# Designing a minibinder for Cas2, change by change

The target is the CRISPR-associated endonuclease Cas2 from Coriobacteriales.

Target sequence: MRIVVMLRPTNRRGTKTEYTAYRKRLVTLGYSLVQPEVCIRAVPSRKTAARCLRDLEEHVPTTGSICAFCMTERQFAGVRYLVGGRDYQEERVGVRTMVEL

Starting binder: SEPGRAPLRPGELAYVFAVLMAAFERFAAIPRPTPRDVRDIMRRVRRKLAEGIPPERAQSAEDIAEGFEDHLFELAAS

Predicted starting complex, target first:
């Protein structure tokens, strides 16, 4: 099960600071920044997903838009991407071709 | 390998989520959205996805759209 959080800040003063803080909180909660306006988290069950979605309502930015929804692993299969050009396993000798979230 | 389910390219993934966010903003502007409103919005979404996602990856985009659509239906039912 994957939770997708989409973020659309406005151009109003102070909005970027609020969204930066909110993204940092999402990362602390276990979300990955797939793209600047998209955060994704793997969760073990639909029950866990429902709890996590409720937790997202805390400290929500005052402006802009935020949307969160769930995807199955089958629906997520097309979202695969390579993690940048850097291998997080830099201490190992090897070749990195593809990293799944 | 299923037809149309090649992995989305990064730019295509960004496009899919941009379309879905625009769809959500349209949905959120409706005071009392109905299942018919969801169907109308998702018809527009699918038209936009067809413009920007090639056939070999179209089903990968559709899989994401289906998860989003289910969410909108849940919101309209509450």
């Amino acid at each position: 099960m994957r939770i997708v959080v989409m973020l659309r800040p406005t151009n109003r003063r102070g909005t970027k600071t609020e969204y930066t803080a909110y993204r940092k909180r999402l990362v602390t909660l276990g979300y990955s920044l797939v793209q600047p306006e998209v955060c994704i988290r793997a969760v073990p069950s639909r029950k866990t997903a429902a709890r996590c979605l409720r937790d997202l309502e805390e400290h929500v930015p005052t402006t802009g838009s935020i949307c969160a929804f769930c995807m199955t692993e089958r629906q997520f299969a097309g979202v695969r991407y390579l993690v940048g050009g850097r291998d997080y396993q830099e201490e190992r000798v090897g070749v990195r071709t593809m990293v799944e979230l | 390998s299923e037809p149309g389910r090649a992995p989305l390219r990064p730019g295509e993934l960004a496009y899919v989520f941009a379309v879905l966010m625009a769809a959500f903003e349209r949905f959120a502007a409706i005071p009392r959205p109905t299942p018919r409103d969801v169907r109308d919005i998702m018809r527009r979404v699918r038209r936009k996805l067809a413009e920007g996602i090639p056939p070999e990856r179209a089903q990968s985009a559709e899989d994401i759209a289906e998860g989003f659509e289910d969410h909108l239906f849940e919101l309209a039912a509450s």

Every structure and binding outcome here is a computer prediction, not a laboratory measurement.

## 1. Does position 63 need its charge?

The change p.Asp63Asn neutralizes a residue in the binder's third helix that rests against the target's Gln75. The design ranks far lower than the starting binder, and no reliable binding arrangement emerges. Asparagine is nearly the same shape as aspartate, so the charge may matter, although Asp63 has no salt bridge to the target.

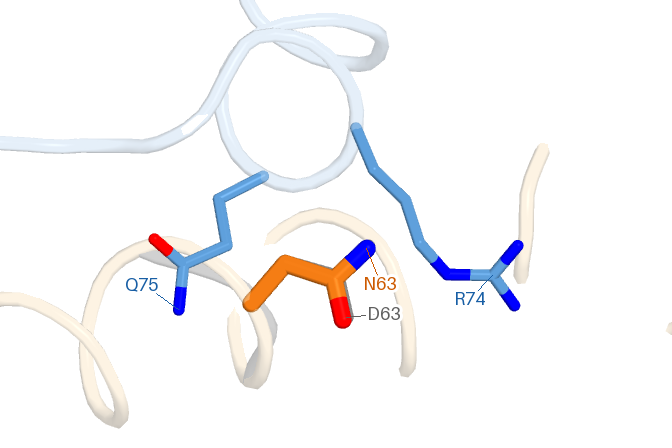
The change p.Asp63Asn, overlaid on the earlier pose near target Arg74 and Gln75, with the old side chain gray, the new one orange and target residues blue. Dashes in these pictures mark polar contacts in a single prediction; only those that persist from model to model count as bonds in the text.

## 2. What does histidine do at position 66?

Binder Glu66, on the same helix, only grazes target Gln75. With p.Glu66His, the design is predicted to bind far worse. Histidine grazes Gln75 too, while binder Met21 trades target Ser65 for Leu7. These small shifts do not explain the drop.

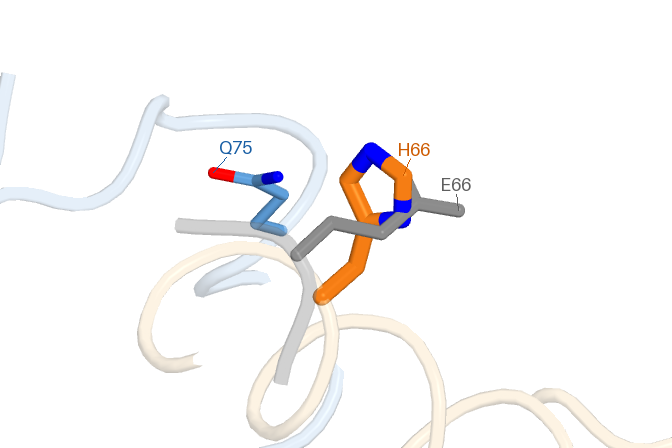
The change p.Glu66His beside target Gln75.

## 3. Can asparagine stand in for Phe68?

The change p.Phe68Asn removes a binder ring that lies against Met6 and Phe69 on the target's strands. This design ranks far lower, and its placement becomes uncertain. A small polar amide probably cannot cover that hydrophobic surface.

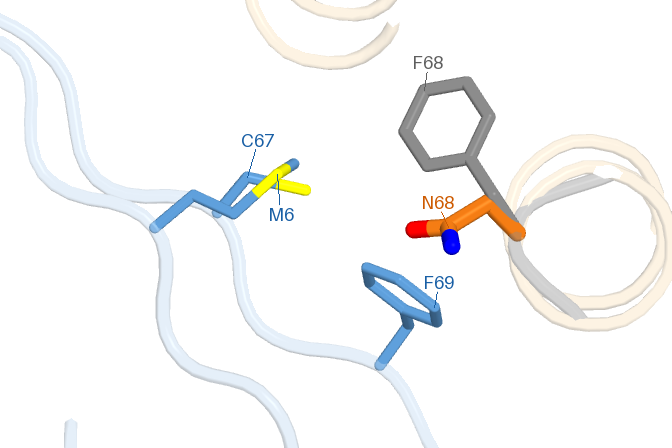
The change p.Phe68Asn, overlaid on the earlier pose near target Met6, Cys67 and Phe69.

## 4. Is isoleucine a match for Phe24?

Phe24, in the binder's first helix, sits on target Cys67. Predicted binding is far worse after p.Phe24Ile, with no convincing model of the complex. Both side chains are hydrophobic, so the ring's reach or flat shape is likely what counts.

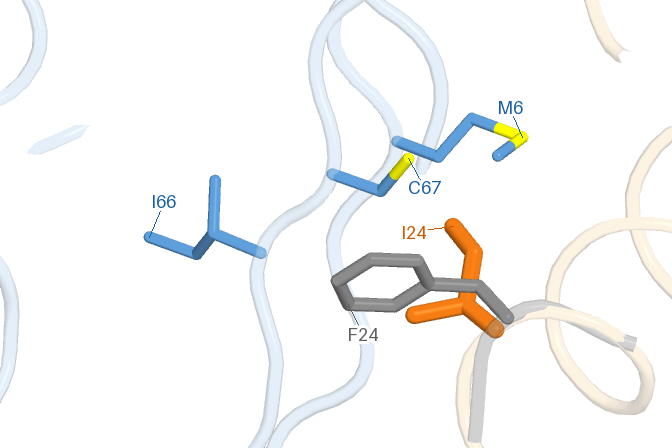
The change p.Phe24Ile, overlaid on the earlier pose near target Met6, Ile66 and Cys67.

## 5. What about a longer side chain at position 28?

One helical turn along, p.Ala28Arg replaces a binder residue with no consistent target contact. The design ranks higher and becomes the best design so far. Arg28 forms a hydrogen bond with target Ser65, though binder Glu25 stops packing against target Arg8. Arginine's length probably brings a polar partner within reach.

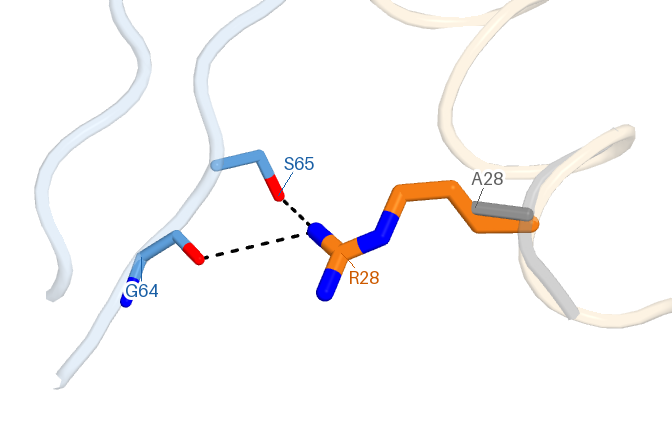
The change p.Ala28Arg near target Gly64 and Ser65, with the old binder overlaid on the new pose.

## 6. Are leucine and isoleucine interchangeable at position 20?

With Arg28 carried forward, p.Leu20Ile alters a binder residue that contacts target Met6. It ranks far lower than the best design so far and yields no dependable pose. Isoleucine branches closer to the backbone, which may spoil the fit against Met6 or strain the helix.

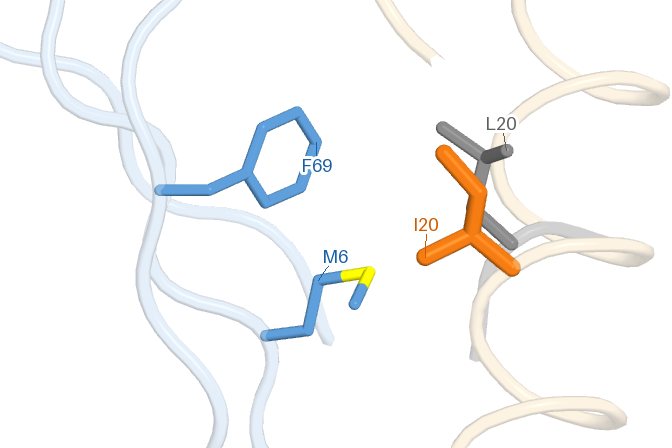
The change p.Leu20Ile beside target Met6 and Phe69.

## 7. What does glutamine do at position 14?

Binder Ala14 lightly brushes target Gln35 and Thr97. After p.Ala14Gln, the design ranks about the same, so alanine stays. Glutamine does settle against Gln35, suggesting that there is room here but little to gain from this contact.

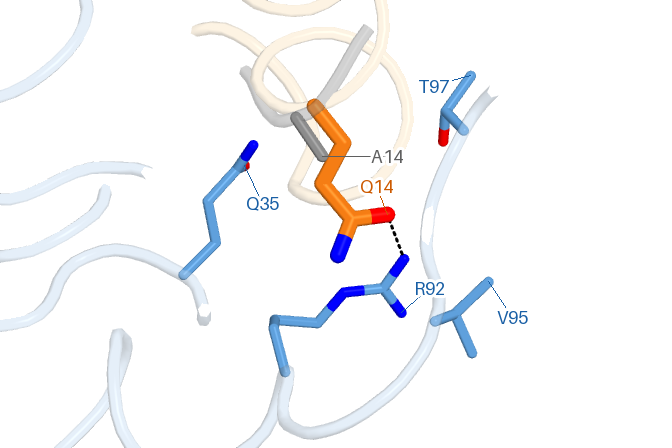
The change p.Ala14Gln near target Gln35, Arg92, Val95 and Thr97.

## 8. Does lysine suit position 13?

The change p.Leu13Lys puts a charge where binder Leu13 meets target Val79. The design is predicted to bind far worse, and where it sits is unclear. Pressing a charged group against valine likely costs hydration without offering anything in return.

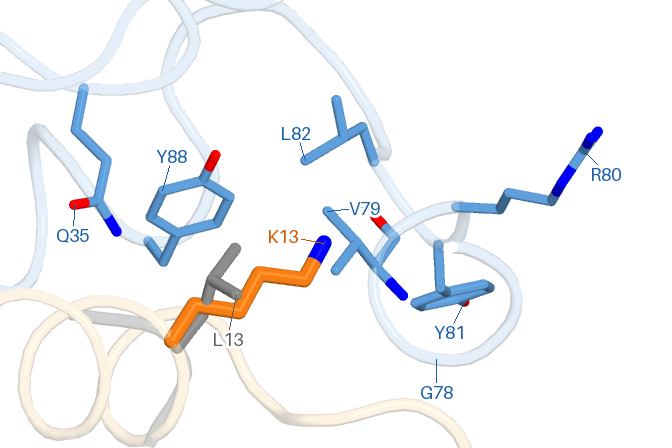
The change p.Leu13Lys, overlaid on the earlier pose near target Gln35, Val79 and Tyr81.

## 9. What if the charge at position 28 is reversed?

Binder Arg28 hydrogen-bonds to target Ser65, and p.Arg28Glu swaps it for an acid. The result ranks far lower, with no trustworthy pose. Since even alanine allows a defined complex, the lost bond is probably only part of the story, and negative charge may be unwelcome here.

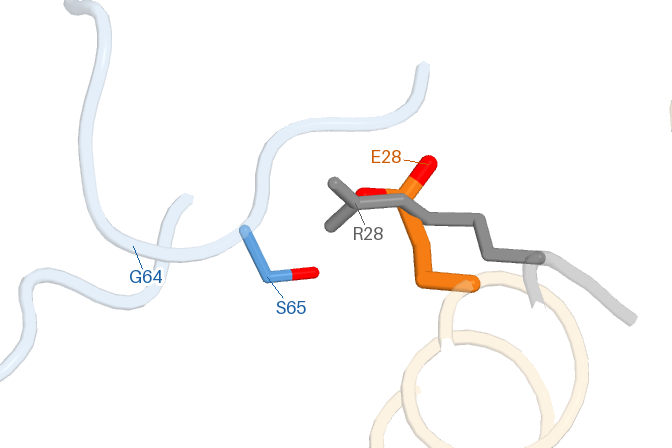
The change p.Arg28Glu near target Gly64 and Ser65.

## 10. How do polar residues fare at positions 64 and 67?

This design combines p.Ile64His and p.Gly67Thr. Binder Ile64 nestles against target Met71 and Val79, while binder Gly67 skims Phe69, Cys70 and Gln75. The pair ranks far lower and leaves the complex unresolved. Histidine may suit the greasy patch poorly, or threonine may crowd the target; their effects cannot be separated.

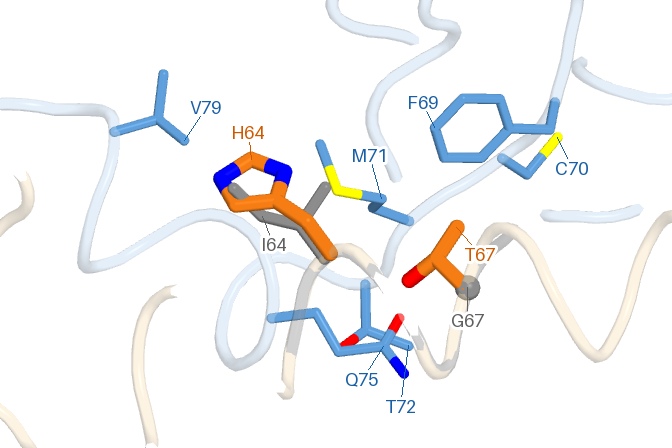
The changes p.Ile64His and p.Gly67Thr, overlaid on the earlier pose near target Phe69, Met71, Gln75 and Val79.

## 11. Does a neutral amide suit position 13?

The change p.Leu13Gln revisits the binder leucine that touches target Val79. Predicted binding is far worse, again without a reliable arrangement. Lysine and glutamine together suggest that this position needs a hydrophobic side chain, beyond simply an uncharged one.

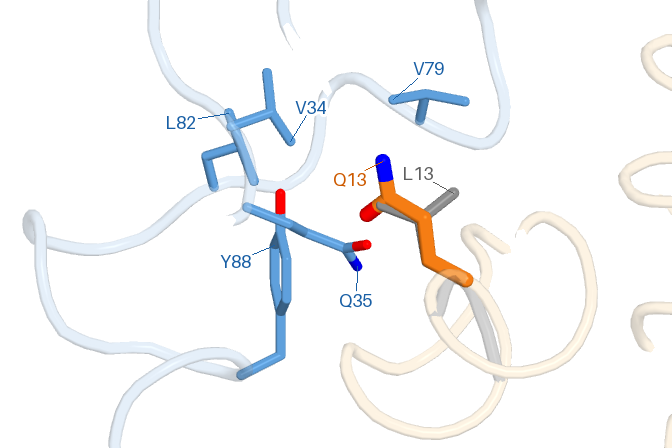
The change p.Leu13Gln, overlaid on the earlier pose near target Val34, Gln35 and Val79.

## 12. What happens when positions 60 and 63 change together?

Here p.Ser60Gln accompanies p.Asp63Ser. Binder Ser60 just reaches target Gly78, and binder Asp63 leans on Gln75. The design ranks far lower. Both new residues hydrogen-bond with Gln75, but the backbone hydrogen bond between binder Leu8 and target Gly78 disappears. That loss, or the missing charge at 63, could outweigh the new bonds.

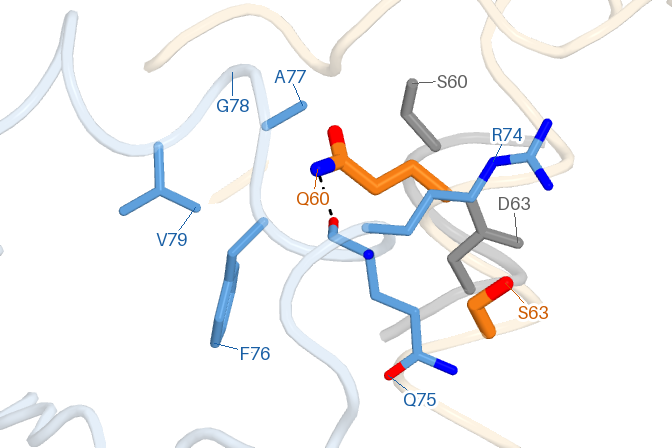
The changes p.Ser60Gln and p.Asp63Ser near target Arg74, Gln75 and Gly78.

## 13. What does a ring do at position 19?

The change p.Val19Phe enlarges a binder residue touching Val99 in the target's tail. The ranking is essentially unchanged, and valine is kept. Phenylalanine also reaches target Leu101, but binder Tyr15, Ala18 and Phe68 lose contact with target Val99, Thr97 and Cys67, respectively. Gains and losses seem to cancel.

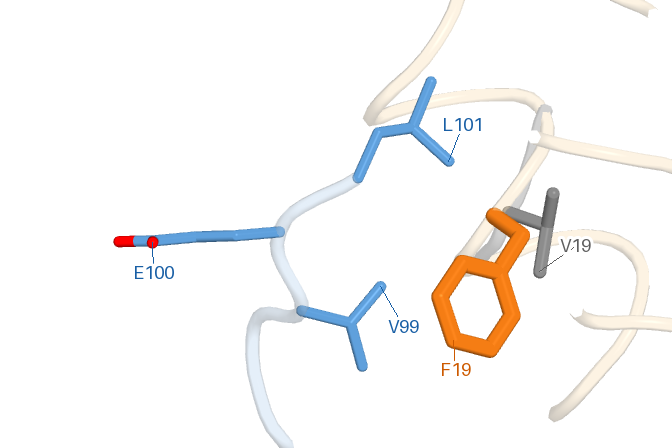
The change p.Val19Phe beside target Val99, Glu100 and Leu101.

## 14. How do larger residues fare at positions 45 and 60?

This design pairs p.Val45Ile with p.Ser60His. Val45, in the binder's second helix, contacts target Leu101, while binder Ser60 grazes Gly78. It is predicted to bind far worse.

Ile45 hardly meets Leu101. His60 hydrogen-bonds to the backbone of target Ala77 and presses on Gly78 and Val79, and binder Pro7 also meets Gly78. However, binder Leu8 loses its bond to Gly78, Ile64 leaves Val79 and Phe68 leaves Met6. Both designs that enlarge position 60 break the Leu8 bond, hinting at crowding, though neither isolates the change.

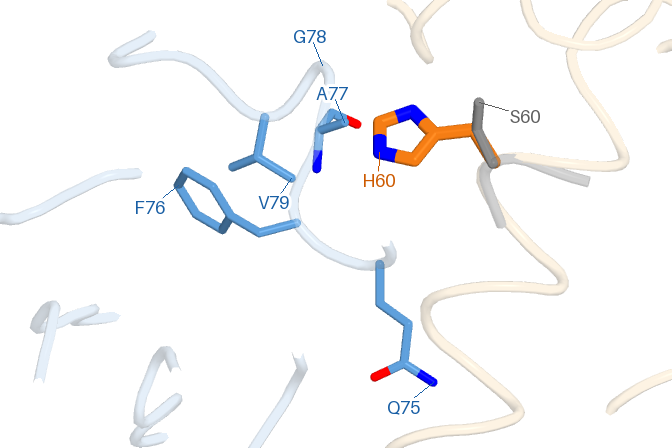
The change p.Ser60His near target Ala77, Gly78 and Val79.

## 15. What does phenylalanine do in the binder's opening loop?

Binder Pro7 rests on target Tyr81. With p.Pro7Phe, the design ranks higher and takes over as the best design so far. Phe7 lies along target Gly78, Val79 and Arg80, probably covering more of this loop than proline can, while Leu8 keeps its backbone bond.

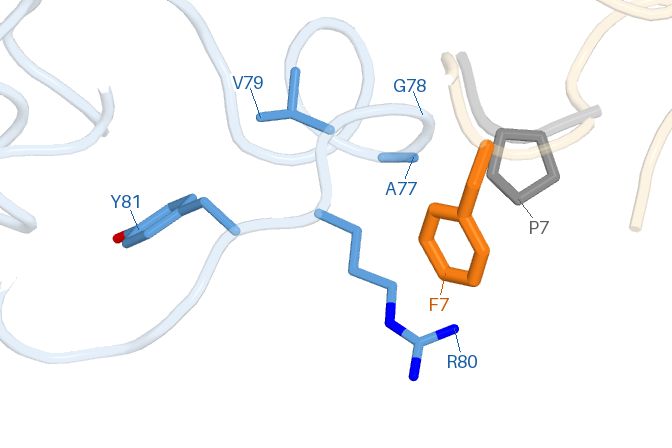
The change p.Pro7Phe along target Gly78, Val79, Arg80 and Tyr81.

## 16. Can tyrosine take the place of Ile64?

With Phe7 and Arg28 in place, p.Ile64Tyr changes the binder residue that touches target Met71 and Val79. The design ranks far lower and cannot be placed with confidence. Like histidine earlier, tyrosine brings a rigid ring with a polar group to a spot that seems to prefer a compact aliphatic side chain.

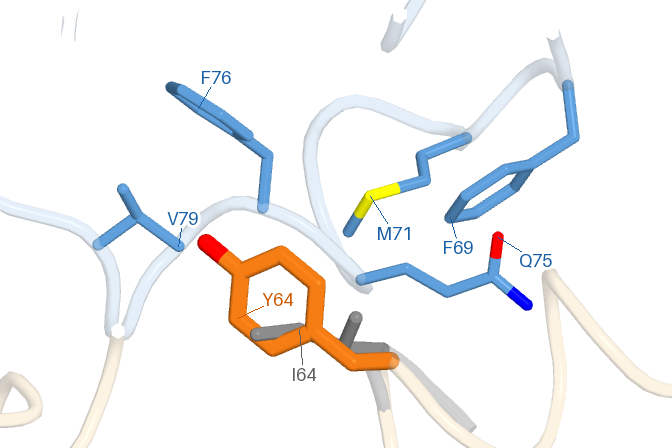
The change p.Ile64Tyr, overlaid on the earlier pose near target Phe69, Met71 and Val79.

## 17. What does added bulk do at positions 17 and 67?

The changes are p.Phe17Trp and p.Gly67Ala. Binder Phe17 covers target Val4, Met6 and Val38, while binder Gly67 skims Phe69, Cys70 and Gln75. The design is predicted to bind better, and both changes are kept.

Trp17 retains the hydrophobic contacts and adds hydrogen bonds with target Gln35 and Tyr81. Ala67 fits against target Phe69 and Met71, perhaps filling a gap too small for the threonine tried earlier. Binder Leu13 shifts from Gln35 to Tyr81, and binder Pro10 loses its backbone bond to Gln35. Either change, or both, could account for the gain.

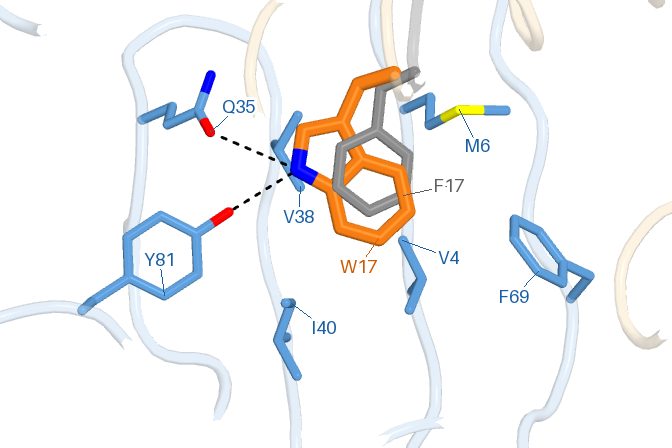
The change p.Phe17Trp among target Val4, Met6, Gln35, Val38 and Tyr81.

## What Cas2 wants from a binder

The best design overall carries p.Pro7Phe, p.Phe17Trp, p.Ala28Arg and p.Gly67Ala. It ranks far higher than the starting binder, and its interface is predicted with confidence.

Final binder: SEPGRAFLRPGELAYVWAVLMAAFERFRAIPRPTPRDVRDIMRRVRRKLAEGIPPERAQSAEDIAEAFEDHLFELAAS

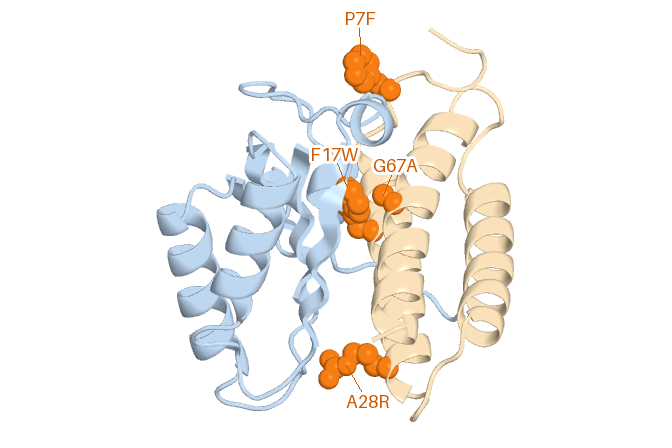
The final complex, with the target pale blue, the binder pale orange and the changed side chains as orange spheres.

The predictions favor closely fitted hydrophobic residues over the target's strands: binder Leu20, Phe24 and Phe68 against Met6, Cys67 and Phe69. Binder Trp17 and Ala67 suit this surface as a pair. Around target Val79, they favor aliphatic Leu13 and Ile64 on the binder, an aromatic ring at 7 and an intact backbone bond from Leu8 to target Gly78.

Among the binder's polar positions, they favor arginine at 28 to reach target Ser65, the original acids at 63 and 66 and, tentatively, a small residue at 60. Positions 14 and 19 accept the larger residues tried without a predicted benefit.

The predictions argue against polar replacements at binder positions 13, 64 and 68, an acid at 28, and isoleucine at 20 or 24. New hydrogen bonds are no guarantee of a higher rank when established contacts are lost along the way.